A glutamate on one of the target's helices stood out at this site, because in the starting model it was met by an arginine, a tyrosine and a leucine of the binder. The target was a PTS EIIB type-1 domain-containing protein from Gammaproteobacteria, and the binder was a nanobody. All structures and binding effects described here were computed, not measured.

Target sequence: MINDKGNLQAKAQKILKALGGIENIVAGKIDNCATRLRIQVKDIEIVNEGLLRRQGALGFIHLQDNQIQVVFFDVHTLAEELRIQAAH

Starting nanobody sequence: QVQLVESGGGLVRPGGSLRLSCAASGSTSSIVAMGWYRQAPGKQRELVARIGKRGTTIYADSVKGRFTISRDNAKNAVYLQMNSLKPEDTAVYYCNAYVNTGEAEDYWGQGTQVTVSS

Structure prediction before any mutation:
């Protein structure tokens, strides 16, 4: 039986892979508000939005300097887990 | 499926140079990035350099200024020019291809040994 923390950890791992892996994320540049993840990546062209949608992404906003914002339901705990995994 | 074949490893003295090559075959149109990772005995595999389809490069801090990655998209090949080699660069170097059609997947070559020693 998978617990809620295990599901969050697995979801975050899949999101990081869809973003091109940890090596594609600018260190310390995972931020969020109540409804969006805000992530600066090194190469936007390798981000897989289809896989992000499979993990619950509702929309995408592309900004300058390779920032992608990803709309999620219930972002706070997801963003914290992503920061933990991206930091090692 | 993607197959990767590396070449160019060897033994070199400190300060020397090597050029690694890797050619991809198979379902190569799905490759969105290629690169090189390395693994020394008893250590985890680490990124060395990666290059995307549009030429965006990522380097490990330990190799910046000494290593240069390049890509030939027509040949689906990637190259790593390694200059000013140090003993700490000793490792097995693995070619990698990142594919993102369907699930995001990494494909790996068999590895080529680079040894930097007096």
């Amino acid at each position: 039986m998978i617990n809620d923390k295990g599901n969050l950890q697995a979801k975050a791992q899949k999101i990081l892979k869809a973003l091109g892996g940890i090596e594609n994320i600018v260190a310390g540049k995972i931020d969020n508000c109540a409804t969006r993840l805000r992530i600066q990546v090194k190469d936007i062209e390798i981000v897989n939005e289809g896989l992000l949608r499979r993990q619950g992404a509702l929309g995408f906003i592309h900004l300058q300097d390779n920032q992608i914002q990803v709309v999620f339901f219930d972002v706070h705990t997801l963003a914290e887990e992503l920061r933990i995994q991206a930091a090692h | 499926q993607v197959q990767l074949v590396e070449s160019g490893g060897g033994l070199v003295r400190p300060g020397g140079s090597l050029r690694l090559s890797c050619a991809a075959s198979g379902s190569t149109s799905s490759i969105v990035a290629m690169g090189w990772y390395r693994q020394a005995p008893g250590k985890q595999r680490e990124l060395v350099a990666r290059i995307g389809k549009r030429g965006t490069t990522i380097y490990a801090d330990s190799v910046k200024g000494r290593f240069t990655i390049s890509r030939d998209n027509a040949k689906n090949a990637v190259y790593l020019q390694m200059n000013s080699l140090k003993p700490e660069d000793t490792a097995v170097y693995y070619c990698n291809a990142y594919v993102n059609t369907g699930e995001a997947e990494d494909y790996w070559g068999q590895g080529t040994q680079v040894t930097v020693s007096s």

Residues were numbered sequentially along each chain, without an antibody numbering scheme. The glutamate, target E23, formed a salt bridge with binder R50 in CDR2, accepted a hydrogen bond from framework Y37 and lay against framework L47. Elsewhere in CDR2, binder R54 paired with target E45, while T56 and I58 rested on target D43 and K42. V32 in CDR1 lay against target I46. CDR3 reached target K17, G20, I46 and N48 through Y98, N100, A104 and D106. Each variant of the nanobody was compared with the baseline, the best design up to that point, which was initially the starting sequence.

The first variant combined N to A at position 100 with D to I at position 106, and predicted affinity fell sharply. N100 had hydrogen-bonded to target N48 and to the backbone of target I46, and D106 had formed a salt bridge with target K17. Neither new side chain could supply polar contacts, and the model found no reliable binding mode. The cost could not be divided between the mutations.

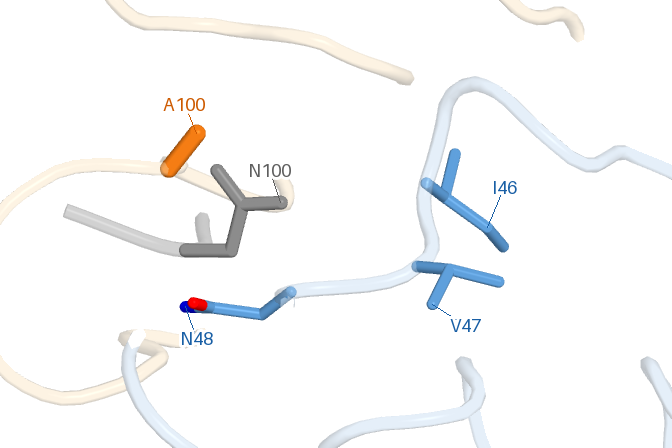
N to A at binder position 100 beside target I46, V47 and N48, with the old side chain in gray, the new one in orange and target residues in blue. In every panel, a dashed line is a polar contact in that particular model; the description keeps to bonds found in a majority of the models.

R to L at position 50, together with A to W at position 104, was strongly disfavored by the calculation. Leucine could replace neither the arginine's salt bridge with target E23 nor its hydrogen bond to the backbone of target G20. Tryptophan also added considerable bulk where alanine had sat against target K17. Either change might explain why the complex could no longer be placed with confidence.

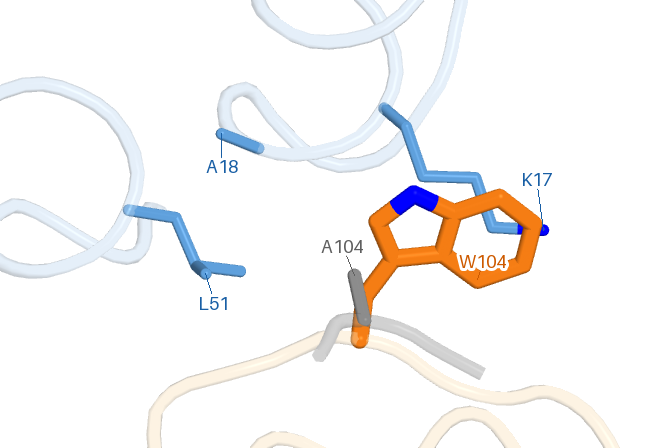
A to W at position 104, overlaid on the earlier design's pose, with target K17, A18 and L51.

T to G at position 101 left predicted affinity essentially unchanged, and the baseline was kept. The threonine had made no consistent contact, and the glycine only grazed target N48. Binder N100 now bonded to N48 through its side chain instead of its backbone. The threonine side chain thus appeared dispensable.

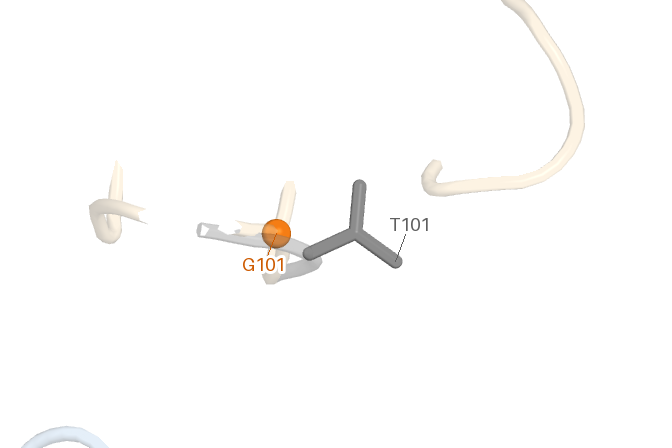
T to G at position 101, with no target residue near enough to be drawn.

With G to D at position 102 and D to E at position 106, the prediction again stayed level. D102 gained a backbone hydrogen bond to target R54, E106 preserved the salt bridge with target K17, and binder E105 settled against target L51. However, binder Y37, Y98 and N100 lost their hydrogen bonds to target E23, K17 and I46, respectively. Gains and losses may have cancelled, and neither mutation was retained.

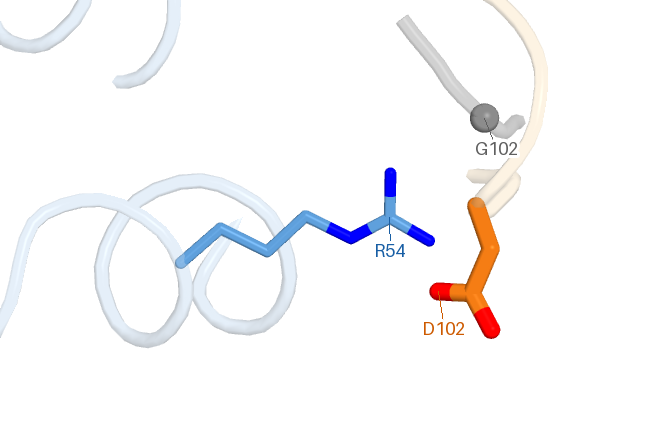
G to D at position 102, with target R54.

A variant carrying R to L at position 50, N to L at position 100, G to D at position 102 and A to I at position 104 came out far behind in the prediction. No dependable pose was obtained. Aspartate at 102 had been tolerated in the preceding variant, so suspicion fell more on the lost polar contacts of R50 and N100, or on the larger side chain beside target K17.

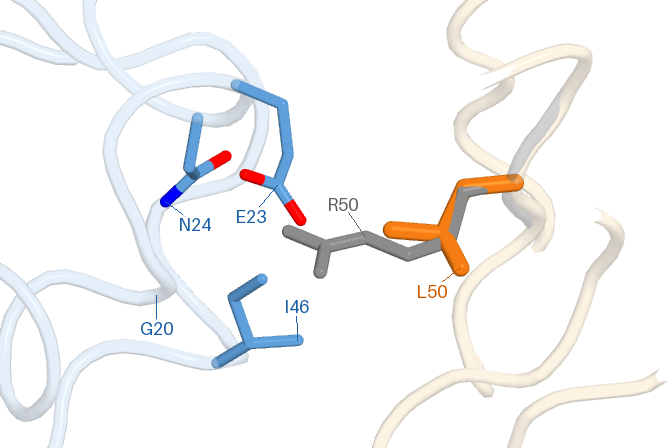
R to L at position 50, superimposed on the earlier design's pose, with target G20, E23, N24 and I46.

The combination of A to F at position 33, R to K at position 54, G to N at position 102 and E to M at position 103 was predicted to impair binding severely. Lysine kept the charge with which binder R54 had paired with target E45, though with less reach. The other original residues had only skimmed the target, A33 near I46, where a phenyl ring may not have fitted. With the binding mode left uncertain, no single cause could be identified.

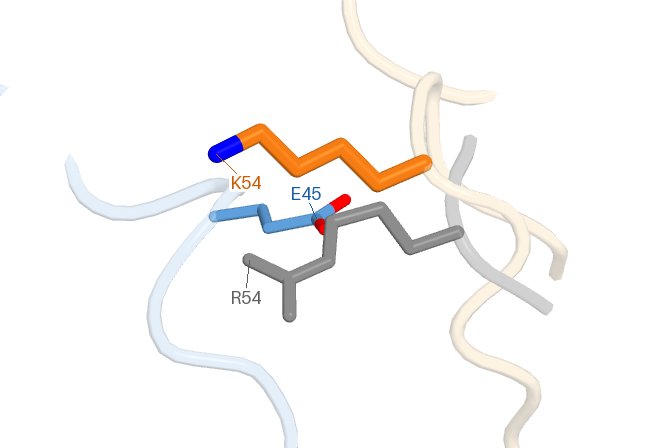
R to K at position 54 of the binder, with target E45.

T to V at position 56 had no appreciable effect on predicted affinity and was not adopted. Valine has nearly the same shape as threonine and lay against target D43 in the same way, suggesting that the hydroxyl contributed little here. The bond from binder N100 to target N48 again shifted from backbone to side chain.

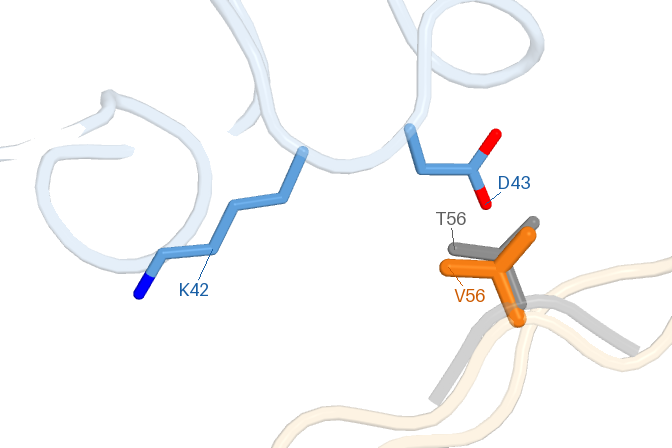
T to V at position 56, with target K42 and D43.

When G to T at position 52 was paired with G to Y at position 102, predicted affinity increased. Both glycines had been only marginally in contact. T52 now hydrogen-bonded to target D43 and fitted against D43 and I46, a sensible role for a side chain with both a hydroxyl and a methyl group. Y102 made a backbone hydrogen bond to target R54. In addition, binder T56 bonded to target D43, I58 reached target E23, and N100 used its side chain to bond to target N48. The individual contributions were not separated, and both mutations entered the baseline.

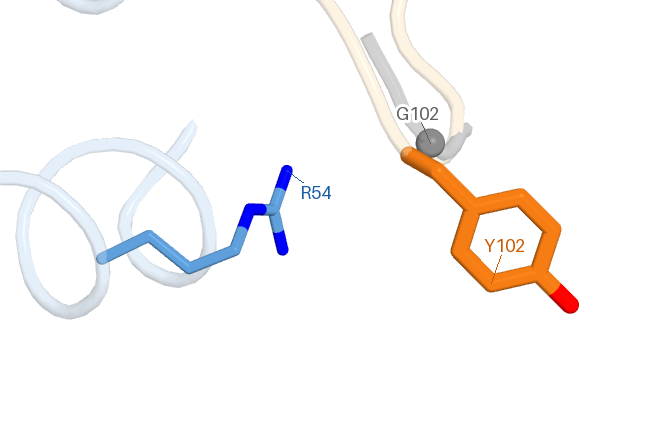
G to Y at position 102, with target R54.

Y to K at position 98 with Y to D at position 102 produced a large fall in predicted affinity and no credible pose. Y98 had lain over target G20 and hydrogen-bonded to the backbone of target K17. Lysine removed the ring and introduced a positive charge near K17, which may have been unfavorable, although the simultaneous loss of Y102 prevented a clear assignment.

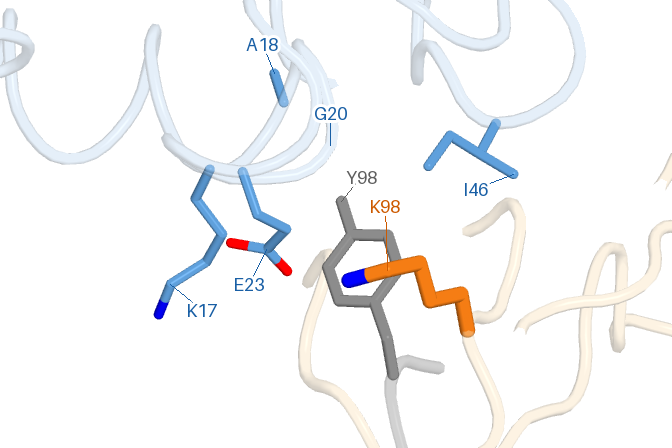
Y to K at position 98, with target K17, A18, G20, E23 and I46.

The calculation also heavily disfavored T to A at position 56 combined with E to Y at position 103. Alanine was probably too small to maintain the threonine's packing against target K42 and D43, and it could not hydrogen-bond to D43. Tyrosine replaced an acidic residue at the edge of the interface, near target K14 and R54. The model no longer settled on a pose, so either explanation remained possible.

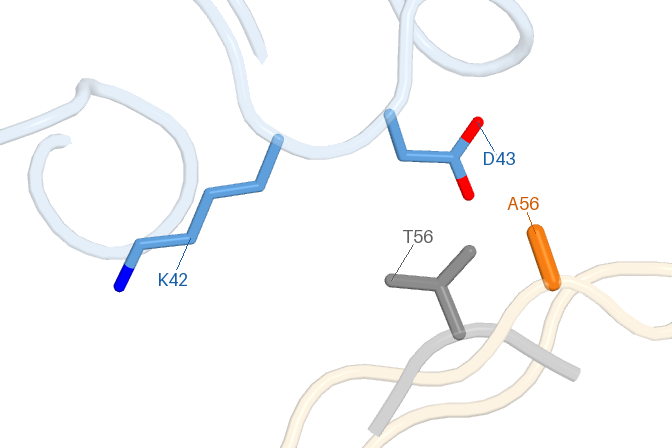
T to A at position 56, with target K42 and D43.

R to M at position 50, Y to H at position 98, Y to I at position 102 and E to Q at position 103 together decreased predicted affinity greatly. Methionine lacked the charge needed to pair with target E23, and the shorter histidine may not have reached the backbone of target K17. The resulting complex was too uncertain to show whether the changes near target R54 added to the loss.

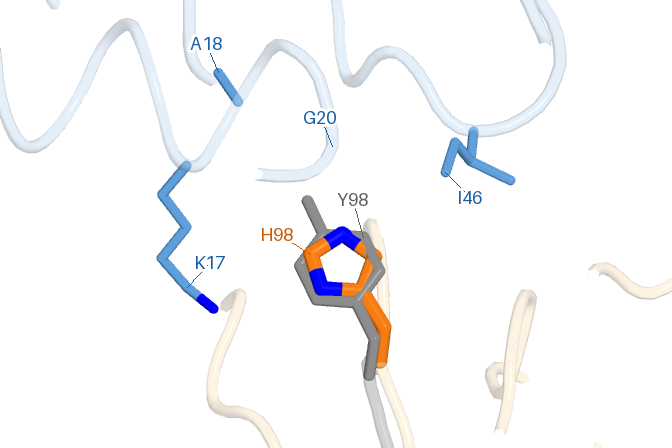
Y to H at position 98, with target K17, A18, G20 and I46.

The next variant introduced T to N at position 52, I to M at position 58, Y to Q at position 98 and N to I at position 100, and it finished far behind the baseline in the prediction. It altered contacts across the site, including those of T52 with target D43 and I46, and gave no trustworthy pose. As in earlier variants, a nonpolar residue at 100 could not reproduce the asparagine's side-chain hydrogen bonding, but this was only one possible cause.

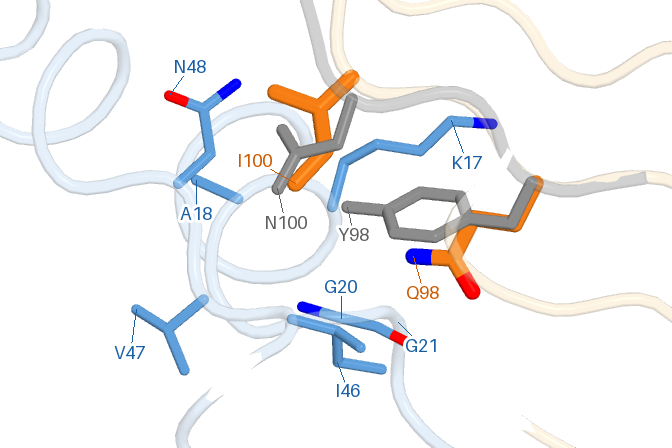
Y to Q at position 98 and N to I at position 100, overlaid on the earlier design's pose, with target K17, A18, G20, G21, I46, V47 and N48.

Predicted affinity dropped steeply with R to N at position 50 and I to V at position 58. Asparagine was polar but short and neutral, and so could not form the salt bridge with target E23. Valine trimmed a side chain that had rested on target E23 and K42. Every variant lacking R50 had now lost a well-defined pose, which pointed to the arginine, although it was never mutated alone.

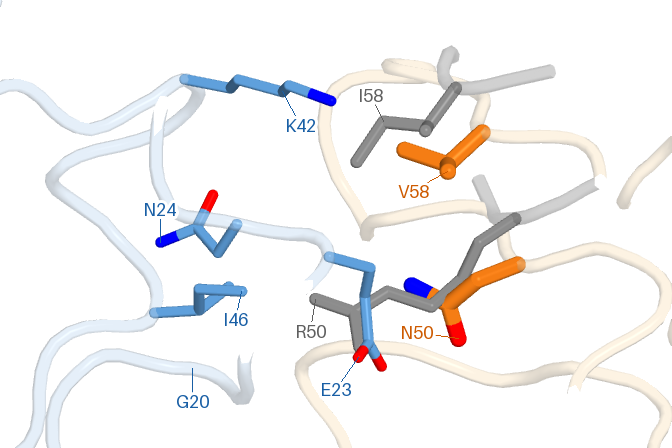
I to V at position 58 and R to N at position 50, with target G20, E23, N24, K42 and I46.

I to T at position 58, as a single mutation, raised predicted affinity substantially. Where isoleucine had simply packed against target E23 and K42, threonine hydrogen-bonded to the backbone of E23. Binder R50 also packed against E23, and binder R54 gained a salt bridge with target D43. A small hydroxyl-bearing residue apparently suited this charged patch better than a hydrocarbon and may have let CDR2 sit closer. This variant became the baseline.

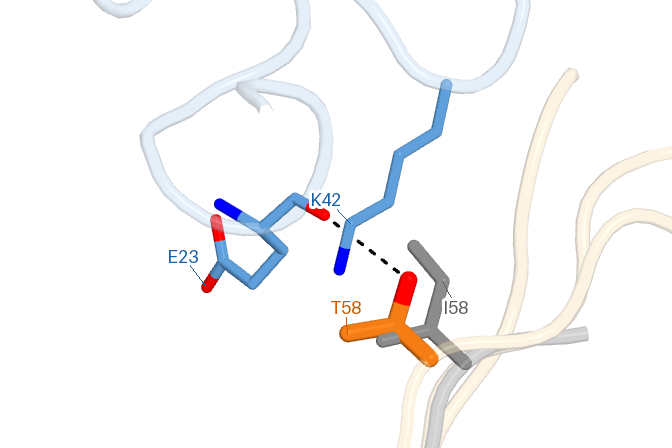
I to T at position 58, with target E23 and K42.

T to V at position 56 with E to D at position 103 was neutral in the prediction and was set aside. V56 gave up the hydrogen bond to target D43 but still packed against D43 and K42. D103 formed a salt bridge with target R54, which the glutamate had only brushed.

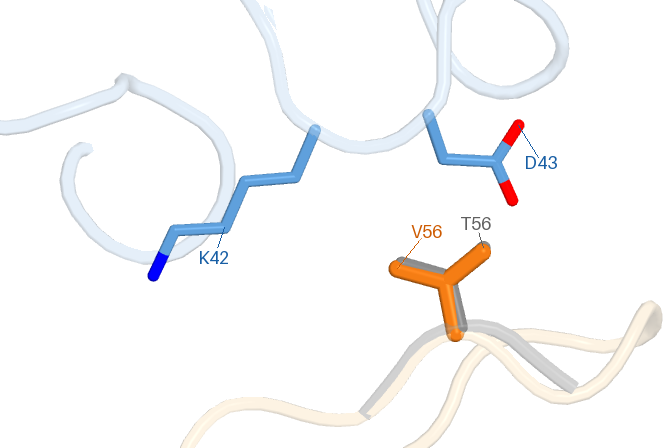
T to V at position 56, with target K42 and D43.

Y to L at position 98, also paired with E to D at position 103, was predicted to impair binding markedly, and the pose became unreliable. Y98 had covered target K17, G20 and I46 while bonding to the K17 backbone. Leucine was smaller and had no hydroxyl. Because D103 had just been tolerated, the loss of this ring was the likelier cause.

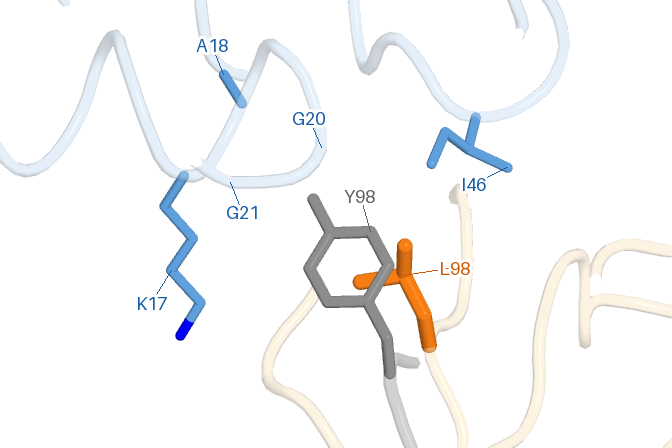
Y to L at position 98, with target K17, A18, G20, G21 and I46.

On its own, E to D at position 103 neither raised nor lowered predicted affinity, and the baseline stood. The salt bridge with target R54 reappeared without benefit, possibly because an ion pair at the solvent-exposed edge was worth little. This result further implicated L98 in the preceding loss.

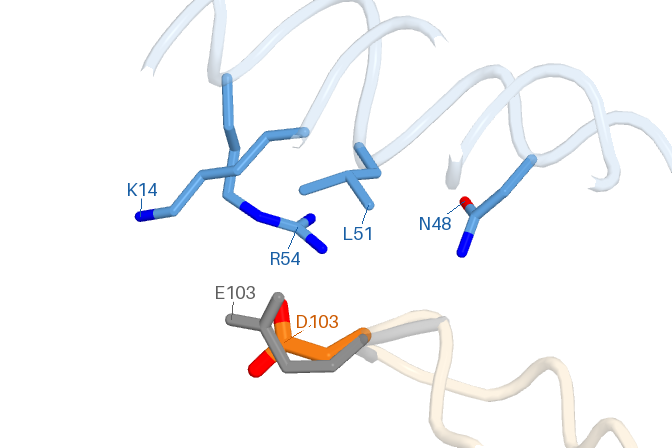
E to D at position 103, with target K14, N48, L51 and R54.

A variant joining T to V at position 56, Y to L at position 98, E to D at position 103 and A to V at position 104 came out ahead in the prediction. L98 lay against target G20 without the tyrosine's hydrogen bond, while V104 packed against target N48 as well as K17. V56 kept its packing on target K42 and D43, D103 made only glancing contact, and the Y102 side chain gained a hydrogen bond to target R54. Since V56 and D103 had been neutral together, the gain seemed to involve positions 98 and 104. The larger V104 may have compensated for the smaller L98, but it was not tested alone. All four mutations were carried forward.

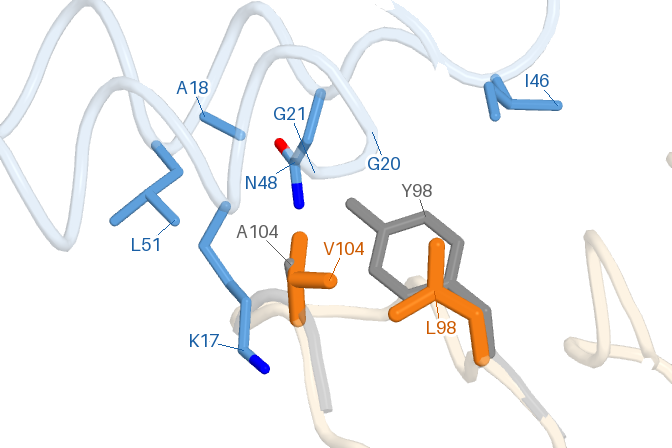
Y to L at position 98 and A to V at position 104, with target K17, A18, G20, G21, I46, N48 and L51.

Y to D at position 102 decreased predicted affinity and was discarded. The backbone hydrogen bond to target R54 survived, but the tyrosine's packing and side-chain hydrogen bond were lost. Despite its complementary charge, aspartate formed no salt bridge, suggesting that this arginine was better served by an aromatic ring lying against it.

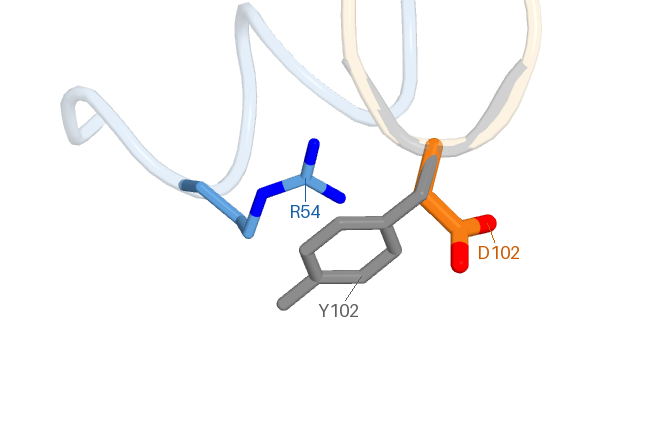
Y to D at position 102, with target R54.

The best design overall was therefore the baseline carrying T52, V56, T58, L98, Y102, D103 and V104. Its predicted affinity was far above that of the starting nanobody, and its interface was modelled with confidence. In that model, binder T58 also hydrogen-bonded to target K42, and the backbone of binder T101 bonded to target N48.

Final nanobody sequence: QVQLVESGGGLVRPGGSLRLSCAASGSTSSIVAMGWYRQAPGKQRELVARITKRGVTTYADSVKGRFTISRDNAKNAVYLQMNSLKPEDTAVYYCNALVNTYDVEDYWGQGTQVTVSS

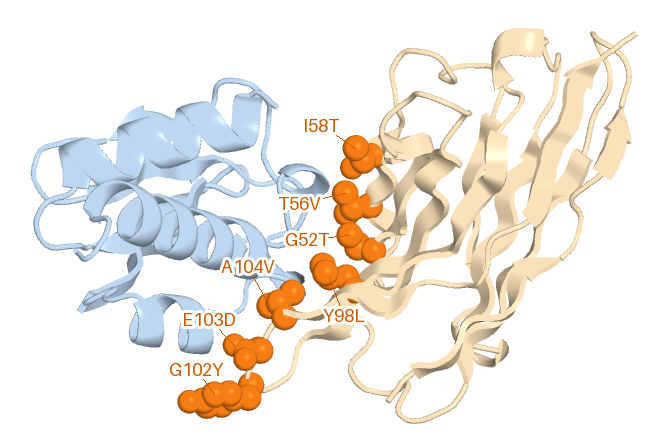
The whole final complex, with the target in pale blue, the binder in pale orange and side chains that differ from the start as orange spheres.

Taken together, the predictions favored a binder that met the target's acidic residues with arginines and small hydrogen-bond donors. Binder R50, flanked by Y37 and L47, engaged target E23, and binder R54 spanned target D43 and E45. The best-supported gain came from threonine at 58, bonded to the backbone of target E23. Threonine at 52 suited target D43 and I46, while position 56 accepted either threonine or valine.

In CDR3, the favored designs kept asparagine at 100 for target I46 and N48, an acidic residue at 106 for target K17, and tyrosine at 102 against target R54. Position 98 was best filled by tyrosine, or by leucine in a background that included valine at 104. Glycine at 101 and aspartate at 103 made little difference. The calculations argued against aspartate in place of Y102 and against shrinking Y98 without accompanying changes. They also disfavored neutral residues at 50, nonpolar residues at 100 and side chains larger than valine at 104, although these were only ever tested alongside other mutations.